Student: What surface does the binder cover on this target, a DUF3617 family protein from the OM43 clade? The binder is a nanobody, and both chains are numbered sequentially, with no antibody scheme.

Target: MHKYLVFILFPLVSFAEEITFECKYKSNNDNQPTEMNESIIYDTSKESLIVIRYKEPLQCVKDNWVMNCQGRFENDNEDIQDLITIGRKDINYRQTITLTKKDNSAKTVNQFKGKCRIVESN

Starting binder: QVQLVESGGGLVQAGGSLRLSCAASGRIFNNYFMAWFRQAPGKEREFVAAVDRNGGWAYADSVKGRFTISRDNAKNTVFLQMNSLKPEDTAVYYCAASRFFLIADDPDRYDYWGQGTQVTVSS

Predicted starting complex, target first:
Amino acid sequence: MHKYLVFILFPLVSFAEEITFECKYKSNNDNQPTEMNESIIYDTSKESLIVIRYKEPLQCVKDNWVMNCQGRFENDNEDIQDLITIGRKDINYRQTITLTKKDNSAKTVNQFKGKCRIVESN
Amino acid sequence: QVQLVESGGGLVQAGGSLRLSCAASGRIFNNYFMAWFRQAPGKEREFVAAVDRNGGWAYADSVKGRFTISRDNAKNTVFLQMNSLKPEDTAVYYCAASRFFLIADDPDRYDYWGQGTQVTVSS
């Protein structure tokens, strides 16, 4: 496989509406480390990241180094902020989930780290 | 009303296999993350595995490579295939469901629970 396909894929992907990443990552849970694998889909026209965990996509912005995708959600007791960062060159995955209690402003931060790969379209 | 019912537990010798099933009500099953937890006597409930609708998964490191979680959306059923069982796997196994996969291994994130099925692995 030619290395030039990786660089050409970014220009060619500008014609595709979706980029599928398969991401494998670990939580930082000290008691029982948990390994995770999921597919996430970047919509190039909407600049948004579709993650099956949420009913609405995360909104993405790019800088020179990363694509940062962010969403805010809530349940009865907590505000939830999810930030997923994918490296533009190394395709490293980082995620920070911040849970903020509505009544006392207590805050819990959970972090995840891993790598993605771009999955070929069907 | 939401219900989760586990089955498939039993007594098995070390090195053996079991397949647990969890039948779920239709509405709860659609976009929910489904998980297995277990609790041994005198221990806290611990995470085993979780699966989303599209094949995303999470495993505790202690079971990865031996256990496989899967789901059959047509039957509203989640499964746990347990291979290479050890006496340390002896526990009551609980099926659980959550609307969002926030923190897979935190039992406080799961809204619905089954009554459990006993798995006993003898030496």
């Amino acid at each position: 496989m030619h290395k030039y396909l990786v660089f050409i894929l970014f220009p060619l992907v500008s014609f595709a509406e979706e980029i599928t990443f398969e991401c494998k990552y670990k939580s930082n849970n000290d008691n029982q480390p948990t390994e995770m694998n999921e597919s996430i889909i970047y919509d190039t026209s909407k600049e948004s990241l579709i993650v099956i965990r949420y009913k609405e996509p995360l909104q993405c912005v790019k800088d020179n180094w990363v694509m940062n995708c962010q969403g805010r959600f809530e349940n009865d007791n907590e505000d939830i902020q999810d930030l997923i960062t994918i490296g533009r060159k190394d395709i490293n995955y980082r995620q920070t989930i911040t849970l903020t209690k509505k009544d006392n402003s207590a805050k819990t931060v959970n972090q995840f780290k891993g790598k993605c790969r771009i999955v070929e379209s069907n | 009303q939401v219900q989760l019912v586990e089955s498939g537990g039993g007594l098995v010798q070390a090195g053996g296999s079991l397949r647990l099933s969890c039948a779920a009500s239709g509405r709860i099953f659609n976009n929910y993350f489904m998980a297995w937890f277990r609790q041994a006597p005198g221990k806290e409930r611990e995470f085993v595995a979780a699966v989303d609708r599209n094949g995303g998964w999470a495993y505790a490191d202690s079971v990865k490579g031996r256990f496989t979680i899967s789901r059959d959306n047509a039957k509203n059923t989640v499964f746990l295939q347990m291979n290479s069982l050890k006496p340390e796997d002896t526990a009551v196994y609980y099926c659980a469901a959550s609307r969002f996969f926030l923190i897979a291994d935190d039992p406080d994130r799961y809204d619905y629970w089954g009554q459990g099925t006993q798995v006993t692995v003898s030496s």

Tutor: It covers several strands and neighbouring loops, a mix of exposed backbone, hydrophobic side chains and charges. The structures and binding changes here are computational predictions, not observations. Each round is compared with the baseline, the best design so far.

Student: How does the W57->Q variant, changed in CDR2, bind compared with the starting baseline?

Tutor: It is predicted to bind much more weakly. Binder W57 lies against target E35, M36 and N37, and pairs its backbone with N37. Glutamine yields no reliable pose, perhaps because it cannot cover that strand as the broad indole ring does. W57 stays.

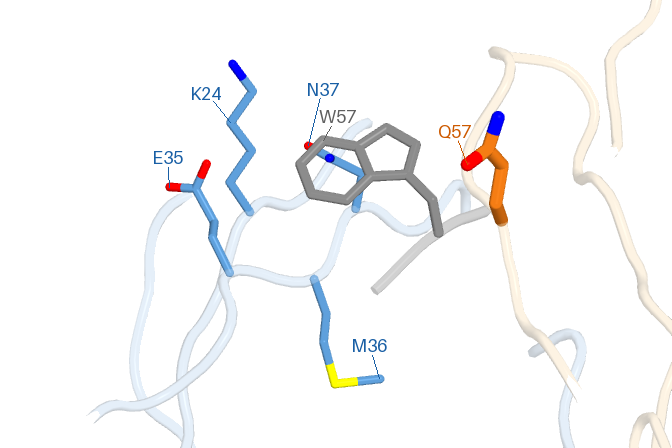
W57->Q beside target K24, E35, M36 and N37, with the old side chain gray, the new one orange and target residues blue. Each close-up shows one of several predicted models, with close polar atoms joined by dashes; the text counts only contacts that most of the models share.

Student: If W57->M goes in instead, is the complex more or less stable?

Tutor: Much less stable, by prediction, so the baseline holds. Methionine is hydrophobic, yet this variant cannot be placed with confidence either. A greasy, flexible chain seems a poor substitute for a flat ring.

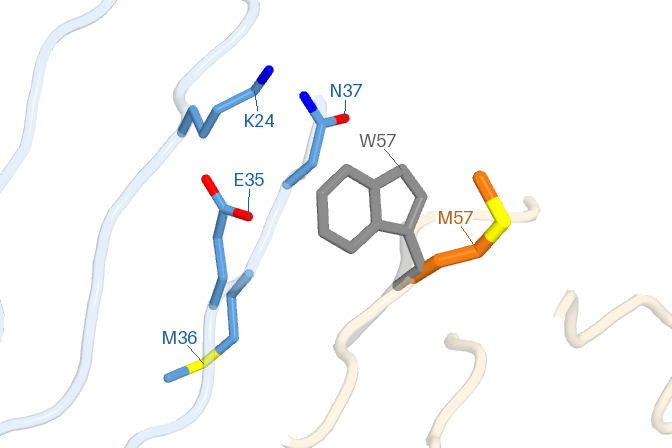
W57->M laid onto the earlier design's pose, near target K24, E35, M36 and N37.

Student: What does F101->G, in CDR3, do to binding?

Tutor: It enhances predicted binding and joins the baseline. Phenylalanine rests on target R53, which glycine only grazes. However, binder Y32 now meets target I52 and R53, and binder R99 forms a salt bridge with target D76. Removing the ring may let the loops settle differently.

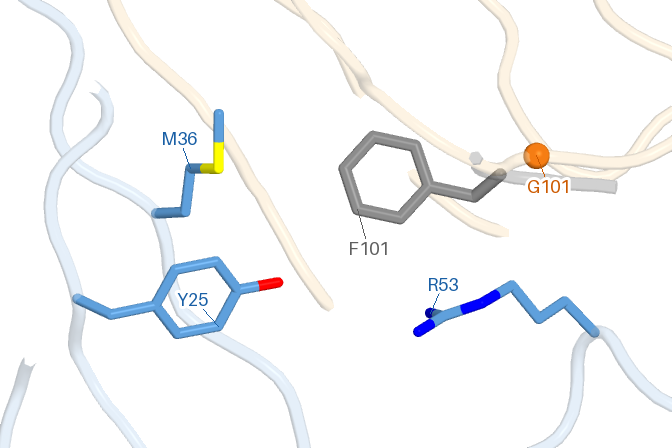
F101->G with target Y25, M36 and R53.

Student: How does I103->L, further along CDR3, compare with that baseline?

Tutor: It is modelled to bind more tightly and is carried forward. Both isomers touch target N110 and F112, while binder D105 trades a hydrogen bond to target T34 for a backbone one to N29. Moving the side chain's branch may ease the fit, though the contacts give no clear cause.

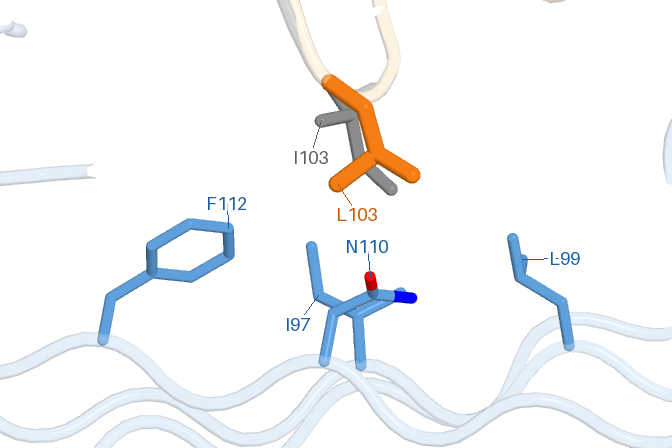
I103->L among target I97, L99, N110 and F112.

Student: Would W57->L make the complex more or less stable?

Tutor: Far less stable in the prediction, so W57 remains. In this baseline the tryptophan lies over target K24, E35 and N37, whereas leucine gives no dependable pose. As with methionine, hydrophobicity alone appears insufficient.

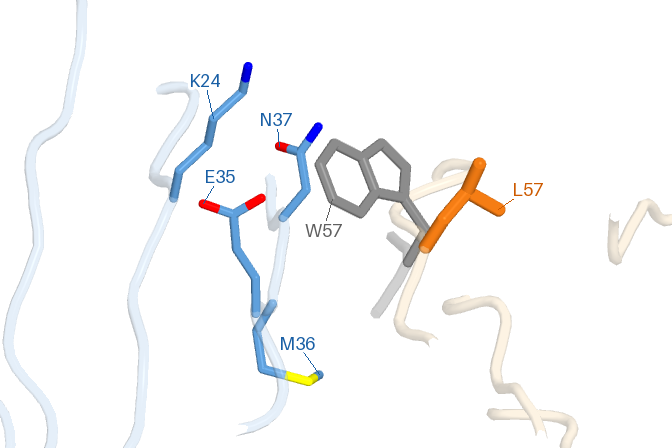
W57->L near target K24, E35, M36 and N37.

Student: What does G101->A do to binding?

Tutor: It greatly impairs computed binding, and glycine stays. Either residue only brushes target R53. Elsewhere, despite some new contacts, binder R99 loses its bridge to target D76, and binder F100 leaves target N75 and D76. The added methyl group may shift a loop shape that suits this particular baseline.

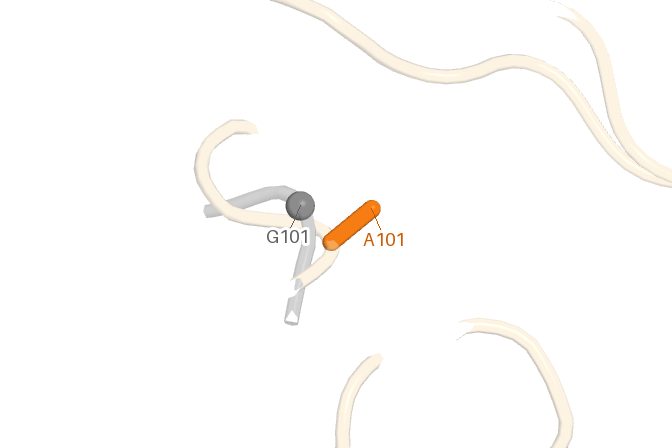
G101->A, with no target residue close enough to be drawn.

Student: How does a variant with R53->S and N54->Q in CDR2, plus L102->M and D105->E in CDR3, compare?

Tutor: It is expected to bind more weakly than the baseline and is dropped. Both CDR2 positions meet target I52 much as before. Binder M102 reaches beyond target I80 to Y54, F73, D82 and I97. Binder E105 hydrogen-bonds to target N29 and T34, but lacks aspartate's bond to S27. Salt bridges to target E35 and D76 also vanish, though no single change can be blamed.

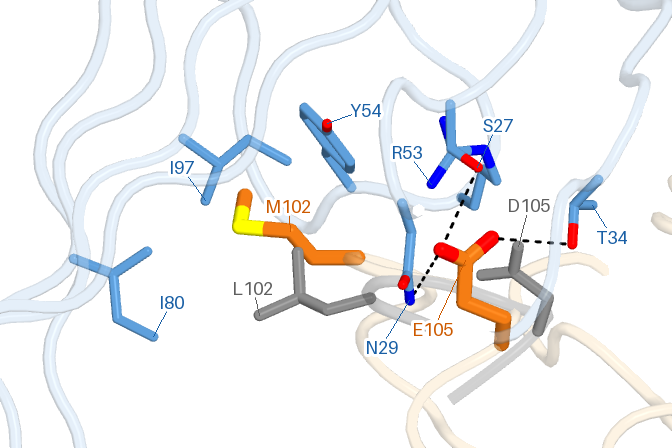
L102->M and D105->E with target S27, N29, T34, Y54, I80 and I97.

Student: With R109->F in CDR3, is the complex more or less stable?

Tutor: Much less stable, as modelled, so the baseline stands. Arginine's salt bridge with target E78 gives way to a hydrophobic contact with target L99. Binder F100 also loses target D76, and binder D61 comes near the like charge of target E35. In this setting, the new packing apparently cannot repay those costs.

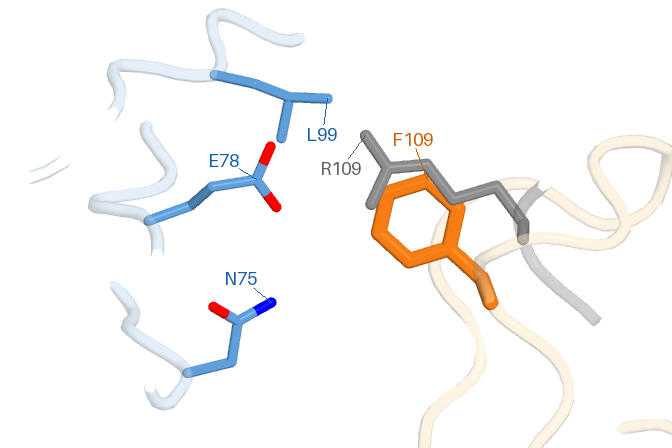
R109->F near target N75, E78 and L99.

Student: What does D105->E do on its own?

Tutor: It sharply impairs predicted binding and is not kept. Aspartate hydrogen-bonds to target S27 and, through backbone, N29, while nestling against T34 and M36. Glutamate hardly reaches that surface, and binder K64 loses its bridge to target E35. The charge is identical, so the extra length probably spoils the polar geometry.

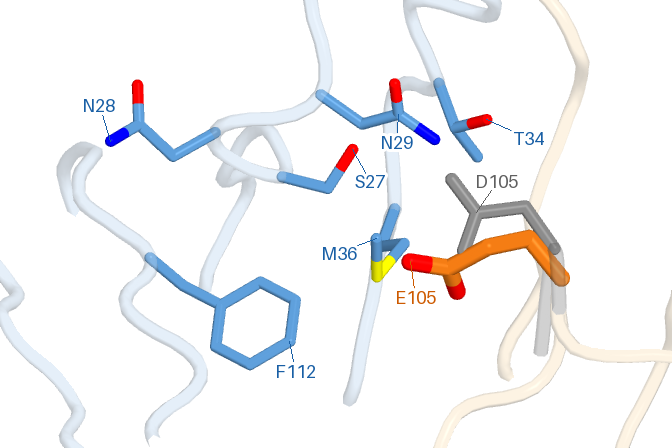
D105->E with target S27, N29, T34, M36 and F112.

Student: How does Y32->K, in CDR1, bind relative to the baseline?

Tutor: More weakly, by prediction, so tyrosine stays. Its ring leans on target I52 and R53, while lysine finds no lasting contact. A positive charge may also be unwelcome beside that arginine.

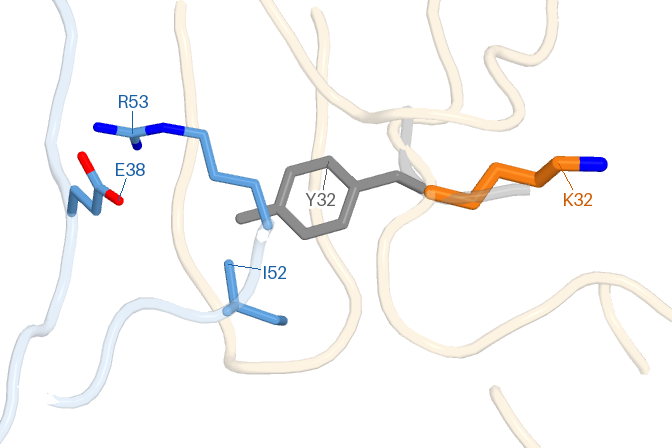
Y32->K near target E38, I52 and R53.

Student: If Y32->F, L102->Y, L103->R and D105->K go in together, what happens to the complex's stability?

Tutor: Its computed stability falls steeply, and none is kept. No trustworthy pose emerges. In the baseline, binder L102 touches target I80, and binder L103 touches target N110 and F112. Bringing positive charges to this largely nonpolar area could be costly, but the changes are not separated.

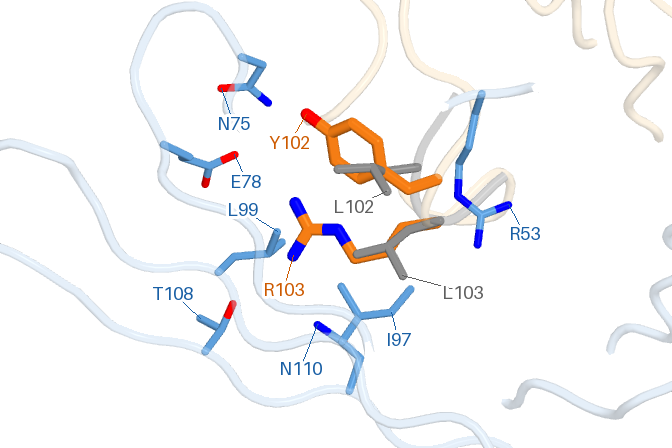
L102->Y and L103->R laid onto the earlier design's pose, near target R53, E78, I97, L99 and N110.

Student: What do G56->E and Y59->S in CDR2, with R99->V and L102->F in CDR3, do to binding?

Tutor: They severely impair modelled binding, so the baseline is unchanged. Valine cannot keep binder R99's bridge to target D76. Binder G56 and Y59 sit by target N37 and E35, so replacing them might disturb the strand pairing. With the variant's placement uncertain, that remains conjecture.

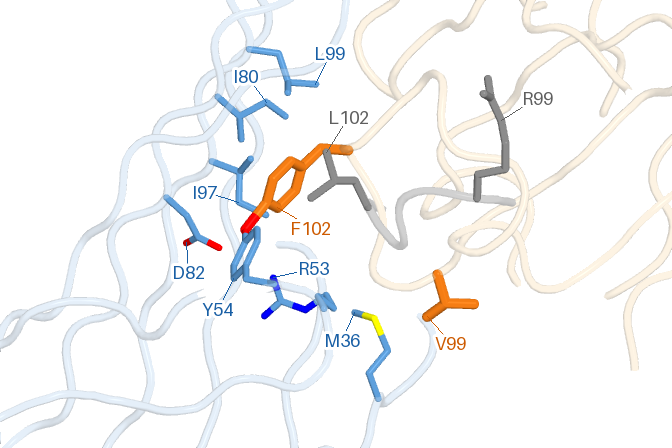
L102->F and R99->V with target R53, Y54, I80, D82 and I97.

Student: How does a CDR3 carrying F100->W, G101->V, D105->Y and R109->F compare with the baseline?

Tutor: This variant is predicted to bind more tightly and becomes the baseline. Binder position 100 moves from target N75 and D76 to Y54 and K55, and binder V101 pairs its backbone with target R53. Binder Y105 gives up aspartate's bonds, lies against target Q32, T34 and F112, and hydrogen-bonds to N110. Binder F109 covers target I80 and L99. Salt bridges to target K26, D76 and E78 are lost.

R109->F alone is strongly unfavorable, as is alanine at 101, so the changes seem to depend on one another, perhaps reseating the loop on hydrophobic and backbone contacts. None earns the credit alone.

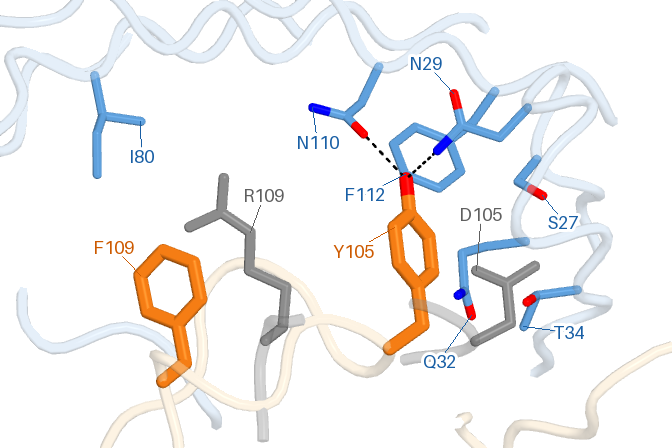
D105->Y and R109->F with target Q32, T34, I80, N110 and F112.

Student: Would Y105->M leave the complex more or less stable?

Tutor: About equally stable in the prediction, and tyrosine stays. Methionine keeps target T34 and F112 but loses the Q32 contact and the N110 hydrogen bond, while binder F47 gains a backbone bond to target Q32. Tyrosine's hydroxyl therefore looks dispensable.

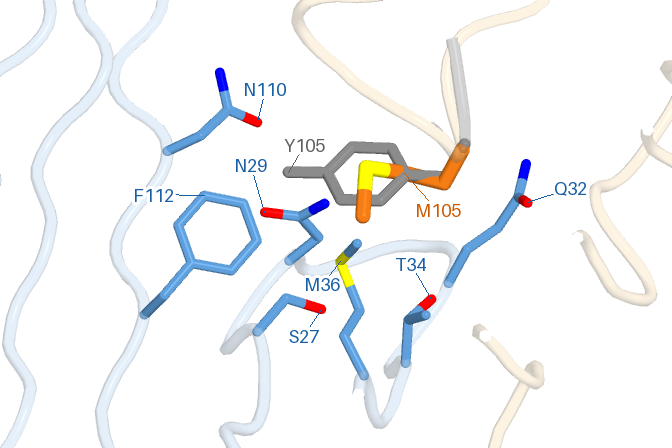
Y105->M near target Q32, T34, N110 and F112.

Student: What does reverting with W100->F do?

Tutor: It leaves computed binding about unchanged, so W100 remains. Phenylalanine sits on the same target Y54 and K55 and also touches R53. The loop's new seating evidently does not require the larger ring.

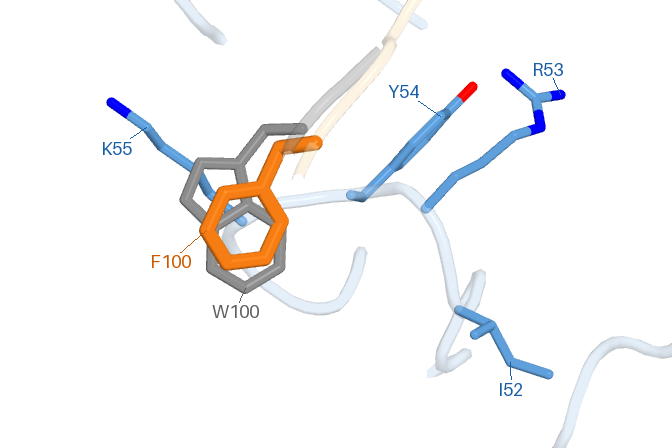
W100->F beside target I52, R53, Y54 and K55.

Student: How does the Y59->F variant bind?

Tutor: About as the baseline does, by prediction, and it is not adopted. Both residues make a backbone-to-backbone hydrogen bond with target E35, which needs no side-chain hydroxyl.

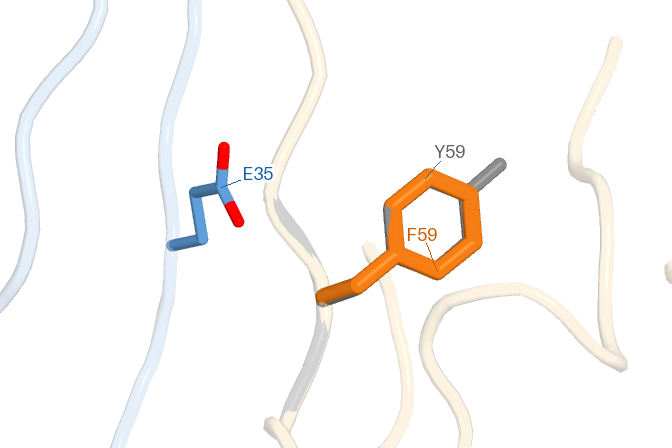
Y59->F beside target E35.

Student: With Y59->L, R99->G, V101->T and L102->K, is the complex more or less stable?

Tutor: Less stable, as modelled, so the baseline holds. The backbone bonds to target E35 and R53 survive, and binder position 99 still only skims R53. Binder K102 keeps target Y54 and F73 and gains a salt bridge with D82, but loses I80. Binder W57 also slips off target K24 and M36, and binder K64 nears the like charge of target K26. Those costs may outweigh the new bridge.

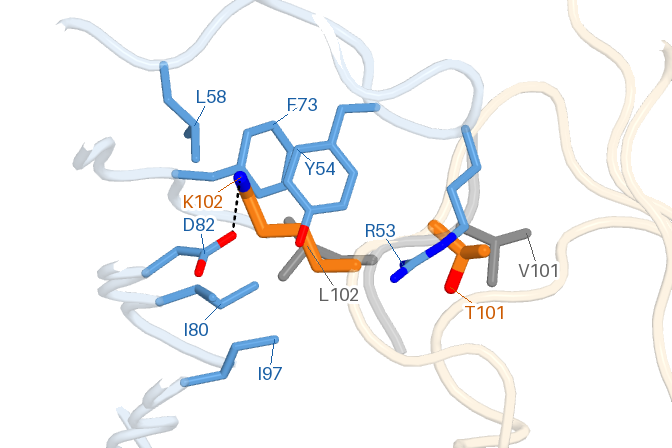
L102->K and V101->T with target R53, Y54, F73, I80 and D82.

Student: What do Y59->S, R99->S, L102->K and Y105->S do together?

Tutor: They greatly impair predicted binding and are discarded. There is no credible pose to inspect. Plausibly, serine at binder 105 is too small to cover target T34 and F112, while lysine suits target I80 less than leucine does, but the other changes may contribute.

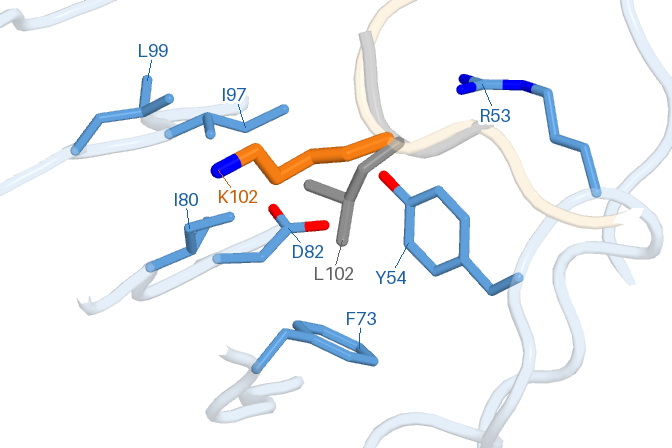
L102->K laid onto the earlier design's pose, near target Y54, F73, I80 and D82.

Student: Which design comes out best overall?

Tutor: The one carrying F100->W, F101->V, I103->L, D105->Y and R109->F relative to the start. It is predicted to bind far better than the starting binder, with a confidently modelled interface.

Final binder: QVQLVESGGGLVQAGGSLRLSCAASGRIFNNYFMAWFRQAPGKEREFVAAVDRNGGWAYADSVKGRFTISRDNAKNTVFLQMNSLKPEDTAVYYCAASRWVLLAYDPDFYDYWGQGTQVTVSS

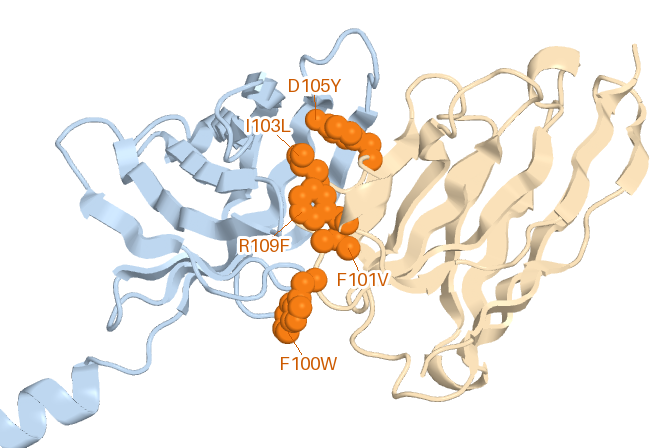
The whole final complex, with the target pale blue, the binder pale orange and side chains that differ from the start as orange spheres.

Student: So what does this target want from a binder?

Tutor: The predictions favor backbone pairing from binder W57, Y59 and D61 to target N37, E35 and P33. They favor tryptophan at binder 57, accept tyrosine or phenylalanine at 59, and prefer tyrosine to lysine at 32.

In CDR3 they favor a hydrophobic set that works together. An aromatic ring at 100 meets target Y54 and K55, and the backbone at 101 bonds to target R53. Leucine at 102 covers target Y54, F73 and I80, and leucine at 103 covers target I97, L99, N110 and F112. Tyrosine or methionine at 105 lies on target T34 and F112, and phenylalanine at 109 on target I80 and L99.

They argue against glutamine, methionine or leucine at binder 57 and, less certainly because those changes come in groups, against positive charges at 102, 103 and 105. They also warn against moving a residue between loop settings unexamined: binder F109 belongs to the favored combination, yet weakens predicted binding when introduced alone.